User: The target is a carrier domain-containing protein from Actinomycetes, possibly just one domain of it.

Target sequence: MTEVMSASPAPSSAGDVTSTEQEIIRISEEVLQRDGIKPEDDLFDLGVTSLAFIRILVRIHEKFGVAFTGAELGDDASIAHLSATVDEARTA

Starting minibinder: MSEKEKEKEERRRRRREYLKSAKSMRALLRALAEMEVDPKFTASREDEEEAREVLRSLERLSPEYAKELIALMSDEDFDRLKLAARERIRAA

Where is the site?

Expert: It centres on the target's helix from S50 to E62, with nearby residues including T49, A67, F68 and D75. Binder helices 3, 4 and 5 and their connecting loops make most of the contacts. Every structure and outcome here comes from computation, with no affinity measured.

User: In the binder, loop residue L61 rests against target H61. What does L61K do?

Expert: It is predicted to weaken binding greatly, and no reliable pose emerges. A charged lysine probably cannot replace leucine's nonpolar packing here.

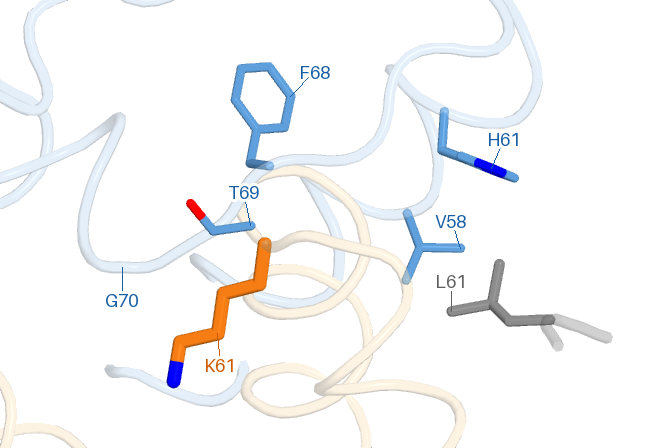
L61K overlaid on the earlier pose near target V58, H61 and F68, with the old side chain gray, the new one orange and target residues blue. These views use one predicted model apiece and draw its polar contacts as dashes; the text counts only contacts that most of the models share.

User: Binder D77, in helix 5, hydrogen-bonds to the backbone of target S50 and L51 and to the S50 side chain, and packs against L51. What about D77E?

Expert: The modelled interface deteriorates. Glutamate keeps a hydrogen bond to target S50 and touches both residues, but loses the backbone bonds. Binder S74 also loses its bonds to S50, and binder E50 its salt bridge to target R55. Aspartate's shorter reach seems suited to capping the start of this helix.

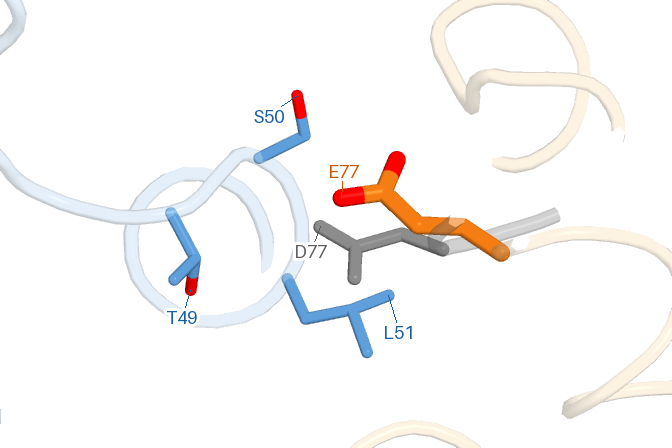
D77E beside target T49, S50 and L51.

User: R60N replaces a helix 3 arginine that forms a salt bridge with target E62. Does that matter?

Expert: Predicted affinity is about the same. Asparagine makes no lasting contact, so the bridge appears dispensable, perhaps because water competes for it. The starting sequence remains the working design.

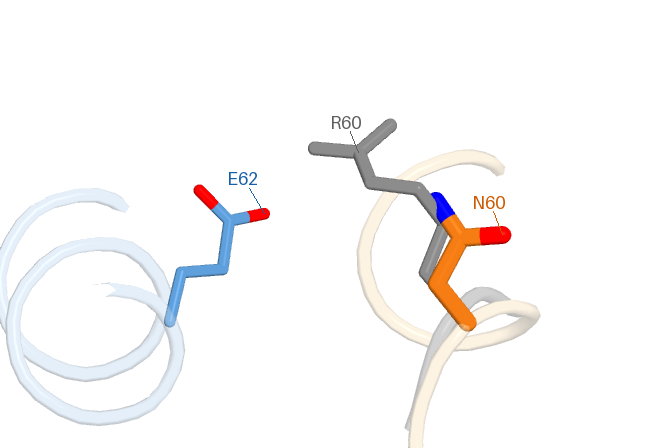
R60N near target E62.

User: R60K+L72R changes that arginine and a helix 4 leucine lying against target I54. How does it fare?

Expert: The calculation disfavors it. Binder K60 only grazes target E62, R72 lies against target L73 instead of I54, and binder M73 gains contact with target S50. Since the bridge seemed dispensable, a charge in nonpolar surroundings at 72 is the likelier cause, though it is not isolated.

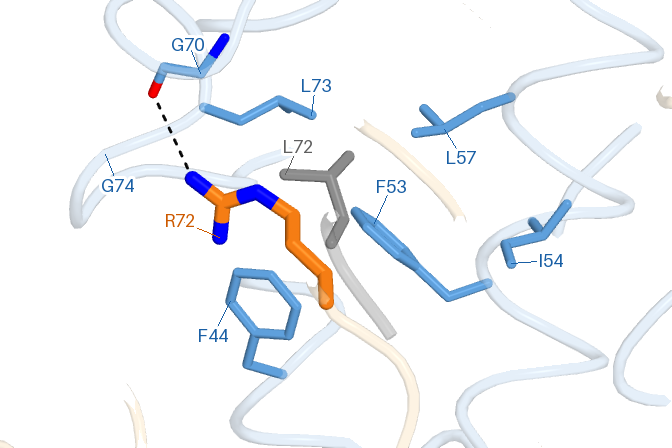
L72R among target residues including I54, L57, G70 and L73.

User: In binder helix 3, V54 contacts target L51, I54 and R55, while L58 just brushes target I54. And V54W+L58V?

Expert: Predicted affinity decreases sharply. Tryptophan touches the same three residues, and the new valine holds no contact. The large ring may keep the helices apart, but either edit could contribute.

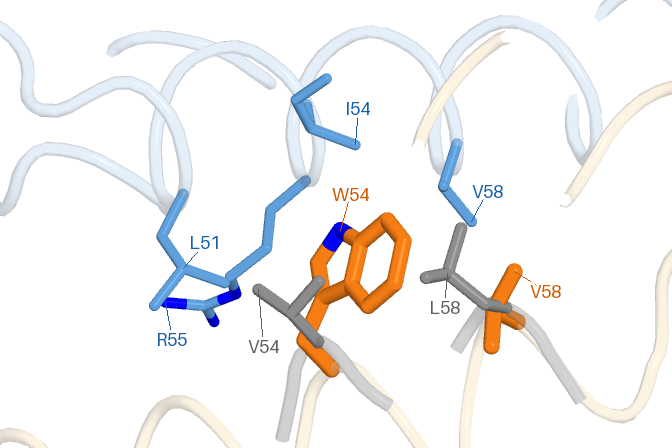
V54W+L58V facing target L51, I54, R55 and V58.

User: Binder L69, in helix 4, sits against target I54 and L57. What happens with L69W?

Expert: The modelled interface deteriorates badly. Tryptophan keeps both contacts, reaches target V58 and hydrogen-bonds to the backbone of target F68, while binder L72 meets target G70. However, binder E50 loses its bridge to target R55, and binder S74 a hydrogen bond to target S50. The added bulk probably disturbs the surrounding fit.

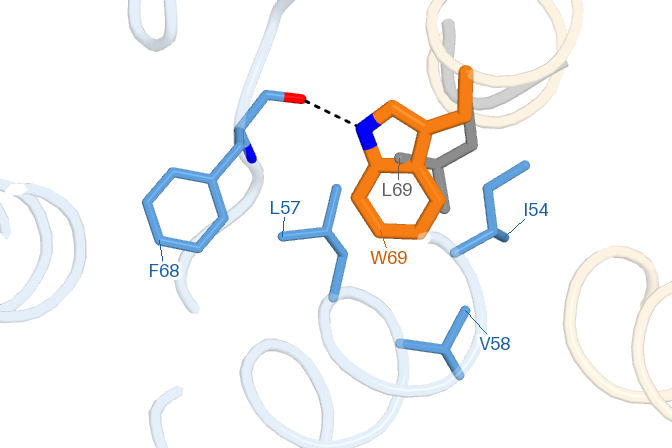
L69W with target I54, L57, V58 and F68.

User: V54A returns to the valine touching target L51, I54 and R55. What is the result?

Expert: It is predicted to strengthen binding and becomes the working design. Alanine still touches target L51 and R55. Binder L58 now packs against target I54, binder R80 meets target L51, and binder E50 trades its R55 bridge for a hydrogen bond to target T49. A smaller side chain seems to let its neighbours settle onto the target.

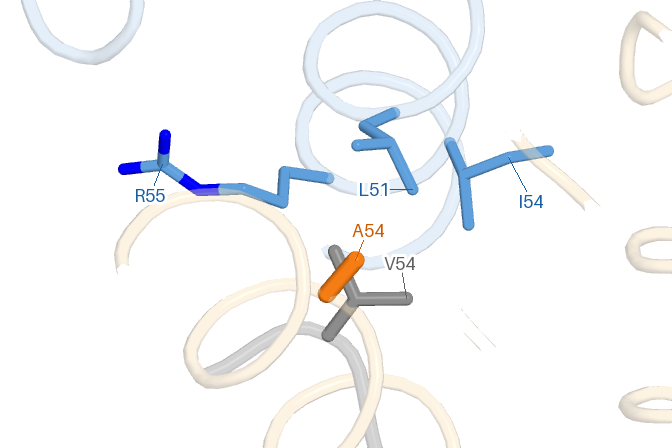
V54A facing target L51, I54 and R55.

User: Binder A27, in helix 2, has no regular target contact, and loop residue M73 touches target L51 and I54. What about A27E+M73L?

Expert: The calculation shows no clear preference, so the working design stands. E27 stays off the target, while the new leucine keeps both contacts and adds target S50. Leucine appears to be a workable nonpolar substitute.

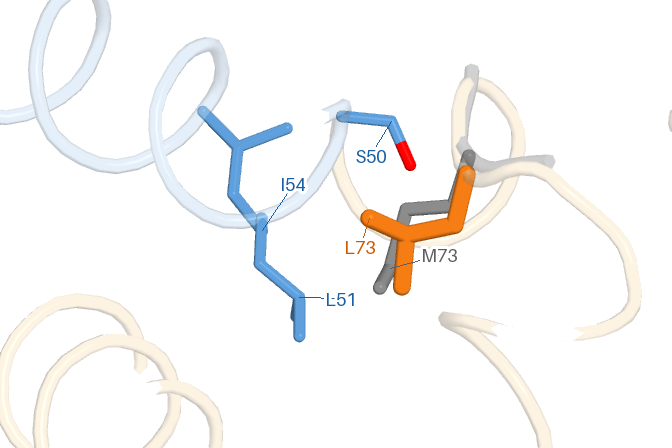
M73L beside target S50, L51 and I54.

User: Binder L72 now only skims target L57, G70 and L73. How does L72M compare?

Expert: Predicted binding is essentially unchanged. Methionine packs against target G70 and L73, while binder S74 loses a hydrogen bond to target S50. This peripheral position seems to accept either nonpolar side chain.

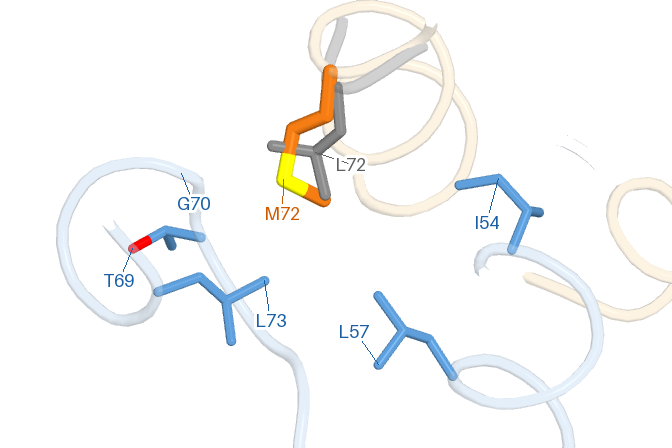
L72M near target I54, L57, T69, G70 and L73.

User: D38P alters a binder loop residue with no sustained target contact. Any effect?

Expert: The modelled interface holds level. Proline makes no contact either, and the loop apparently tolerates its rigidity.

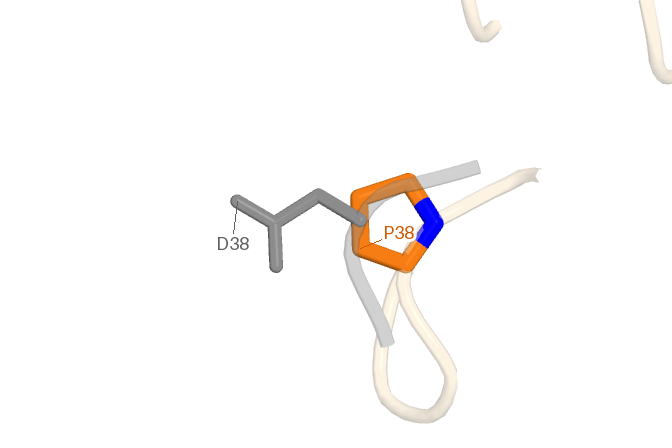
D38P, with no target residue near enough to draw.

User: Binder A54 touches target L51 and R55, and binder D77 bonds to target S50 and L51. What of A54S+D77E?

Expert: The pair is strongly disfavored by the calculation, leaving no dependable pose. D77E was already unfavorable alone. A hydroxyl beside target L51 may add to the cost, but serine's share is uncertain.

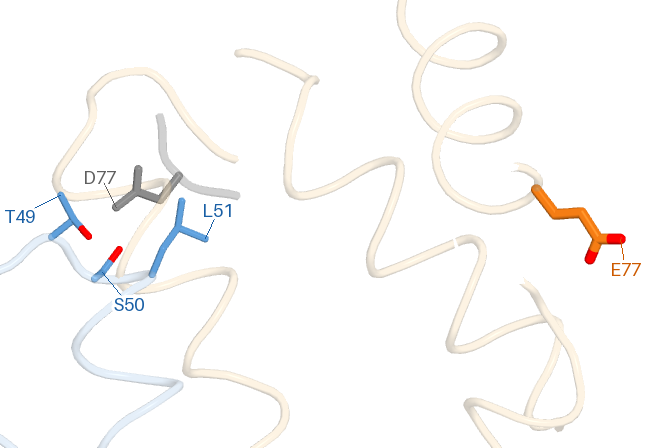
D77E overlaid on the earlier pose, beside target T49, S50 and L51.

User: In binder helix 3, D47 has no stable contact, while E50 hydrogen-bonds to target T49 and touches target L51. What does D47E+E50R give?

Expert: A large decrease in predicted affinity. E47 scarcely reaches target L51, R50 puts a positive charge near target R55, and binder R80 loses contact with target L51. Repulsion and the missing T49 bond are plausible causes, although the edits are not separated.

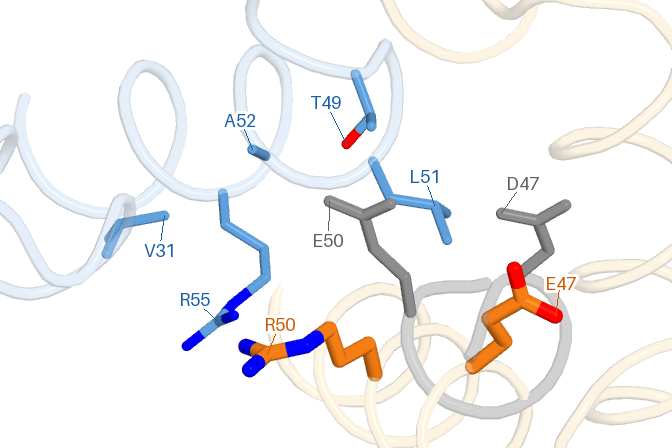
D47E+E50R near target T49, L51, A52 and R55.

User: Binder E68, in helix 4, makes no consistent target contact. How about E68Y?

Expert: This edit is predicted to weaken binding. Tyrosine packs against target F68 and T69 and hydrogen-bonds to the backbone of target G70. Binder M73 gains contact with target S50, while binder S74 loses a bond to it. That loss also came with the neutral L72M, so the contacts do not explain the result.

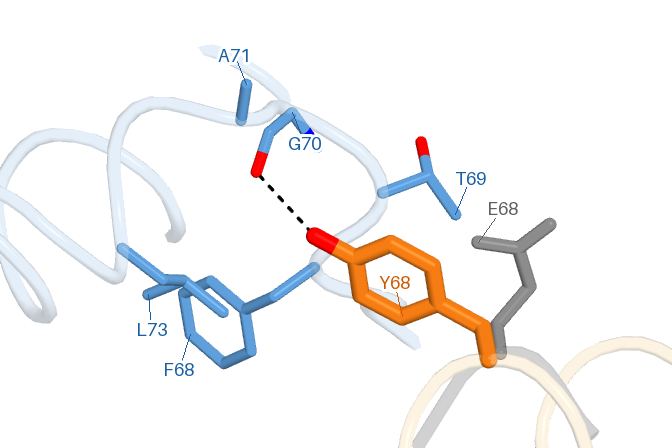
E68Y beside target F68, T69 and G70.

User: Binder K6, in helix 1, holds no target contact, and S57, in helix 3, lies against target V58. What follows from K6R+S57A?

Expert: Predicted affinity hardly moves. R6 remains uninvolved, and alanine touches target R55 and V58. The serine hydroxyl appears unnecessary.

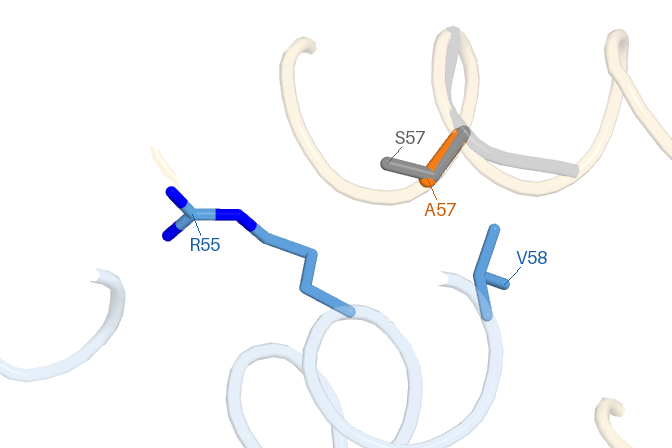
S57A facing target R55 and V58.

User: And S57E, at that same serine against target V58?

Expert: The modelled interface deteriorates severely. Glutamate forms a salt bridge with target R55, but the pose shifts. Binder L69 leaves target L57, and binder S74 loses a bond to target S50. A long, charged side chain probably fits poorly where serine or alanine sits comfortably.

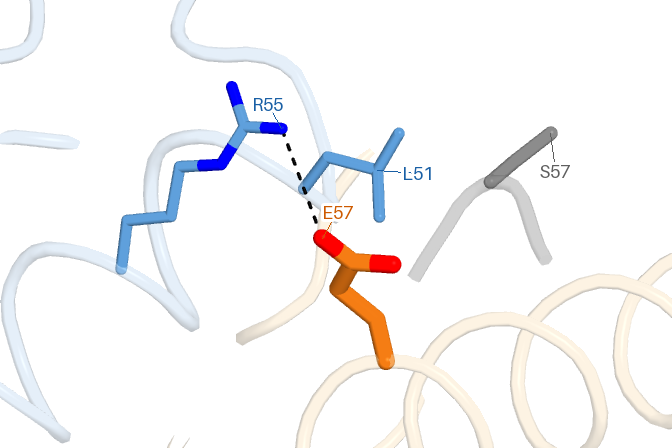
S57E near target L51 and R55, with the old binder overlaid on the new pose.

User: E59Q+M73L pairs a helix 3 glutamate lacking steady contacts with the methionine on target L51 and I54. How does it do?

Expert: The calculation favors it, making it the working design. Q59 has no persistent contact, and binder L73 touches target S50, L51 and I54. Leucine's packing or the removal of a negative charge may help. M73L made the same contacts alongside A27E without a gain, so neither edit can take sole credit.

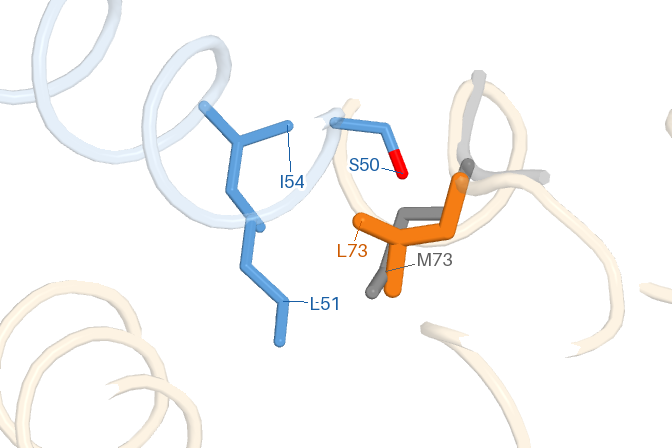
M73L with target S50, L51 and I54.

User: Binder E50 bonds to target T49 and packs against T49 and L51, while its helix 3 neighbour A51 lightly touches target L51. What about E50N+A51L?

Expert: Predicted affinity decreases. N50 hydrogen-bonds to target R55 instead, and the new leucine packs against target L51. Binder K8 also loses its salt bridge to target D75. Giving up glutamate's contacts may outweigh the added packing, though the leucine could itself be a poor fit.

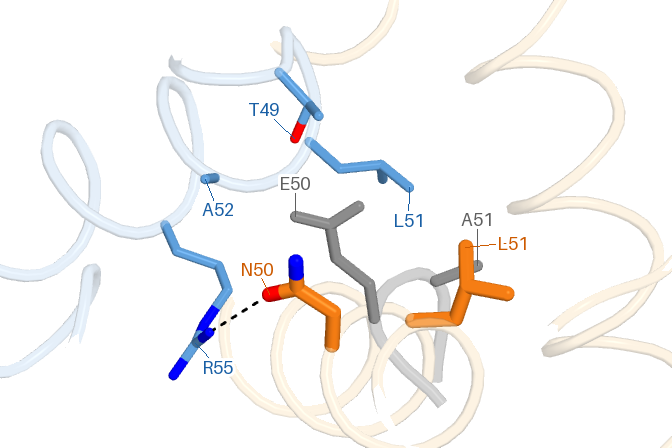
E50N+A51L near target T49, L51, A52 and R55.

User: Binder E53, in helix 3, packs and forms a salt bridge with target R55, and binder L73 covers target S50, L51 and I54. What does E53Q+L73Q do?

Expert: It is predicted to weaken binding drastically, with no trustworthy pose. One edit removes a complementary charge and the other puts a polar amide on a largely nonpolar patch. Either or both could be responsible.

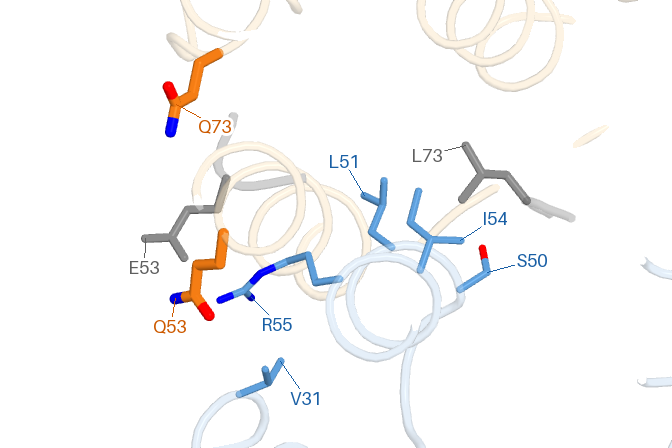
E53Q+L73Q overlaid on the earlier pose, near target S50, L51, I54 and R55.

User: Which design is best overall?

Expert: The one carrying V54A+E59Q+M73L. It is favored over the start, and its interface is predicted with confidence.

Final sequence: MSEKEKEKEERRRRRREYLKSAKSMRALLRALAEMEVDPKFTASREDEEEAREALRSLQRLSPEYAKELIALLSDEDFDRLKLAARERIRAA

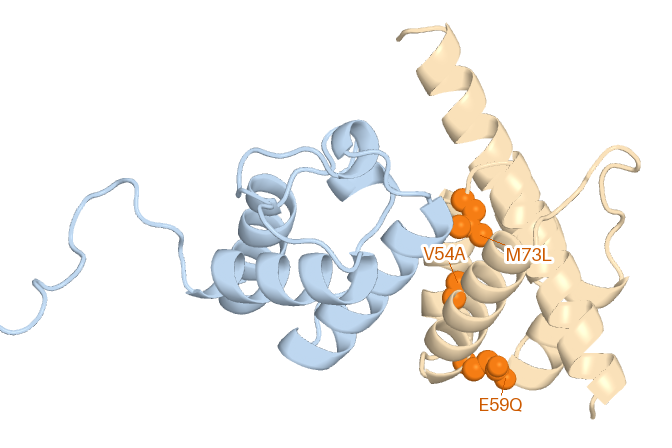
The final complex, with the target pale blue, the binder pale orange and side chains that differ from the start as orange spheres.

User: What does this target want from a binder?

Expert: The predictions favor closely fitted nonpolar cover for target L51, I54, L57, V58 and H61, supplied by binder leucines 58, 61, 69 and 73. Binder Y65, never edited, also packs against target H61, A67 and F68. Small side chains suit the face of helix 3: alanine at 54, and serine or alanine at 57.

Among polar binder residues, the calculation prefers aspartate at 77 for the backbone of target S50 and L51. It also favors keeping glutamates at 50 and 53, near target T49 and R55, though that evidence comes from paired edits. The salt bridge from binder R60 looks optional.

The predictions argue against lysine at binder 61, tryptophan at 69, tyrosine at 68 and glutamate at 57 or 77. Paired edits also cast doubt on tryptophan at 54, arginine at 50 or 72, and glutamine at 73. An extra contact or salt bridge is not enough: the modelled interface improves here while the packing side chains stay nonpolar and modest in size.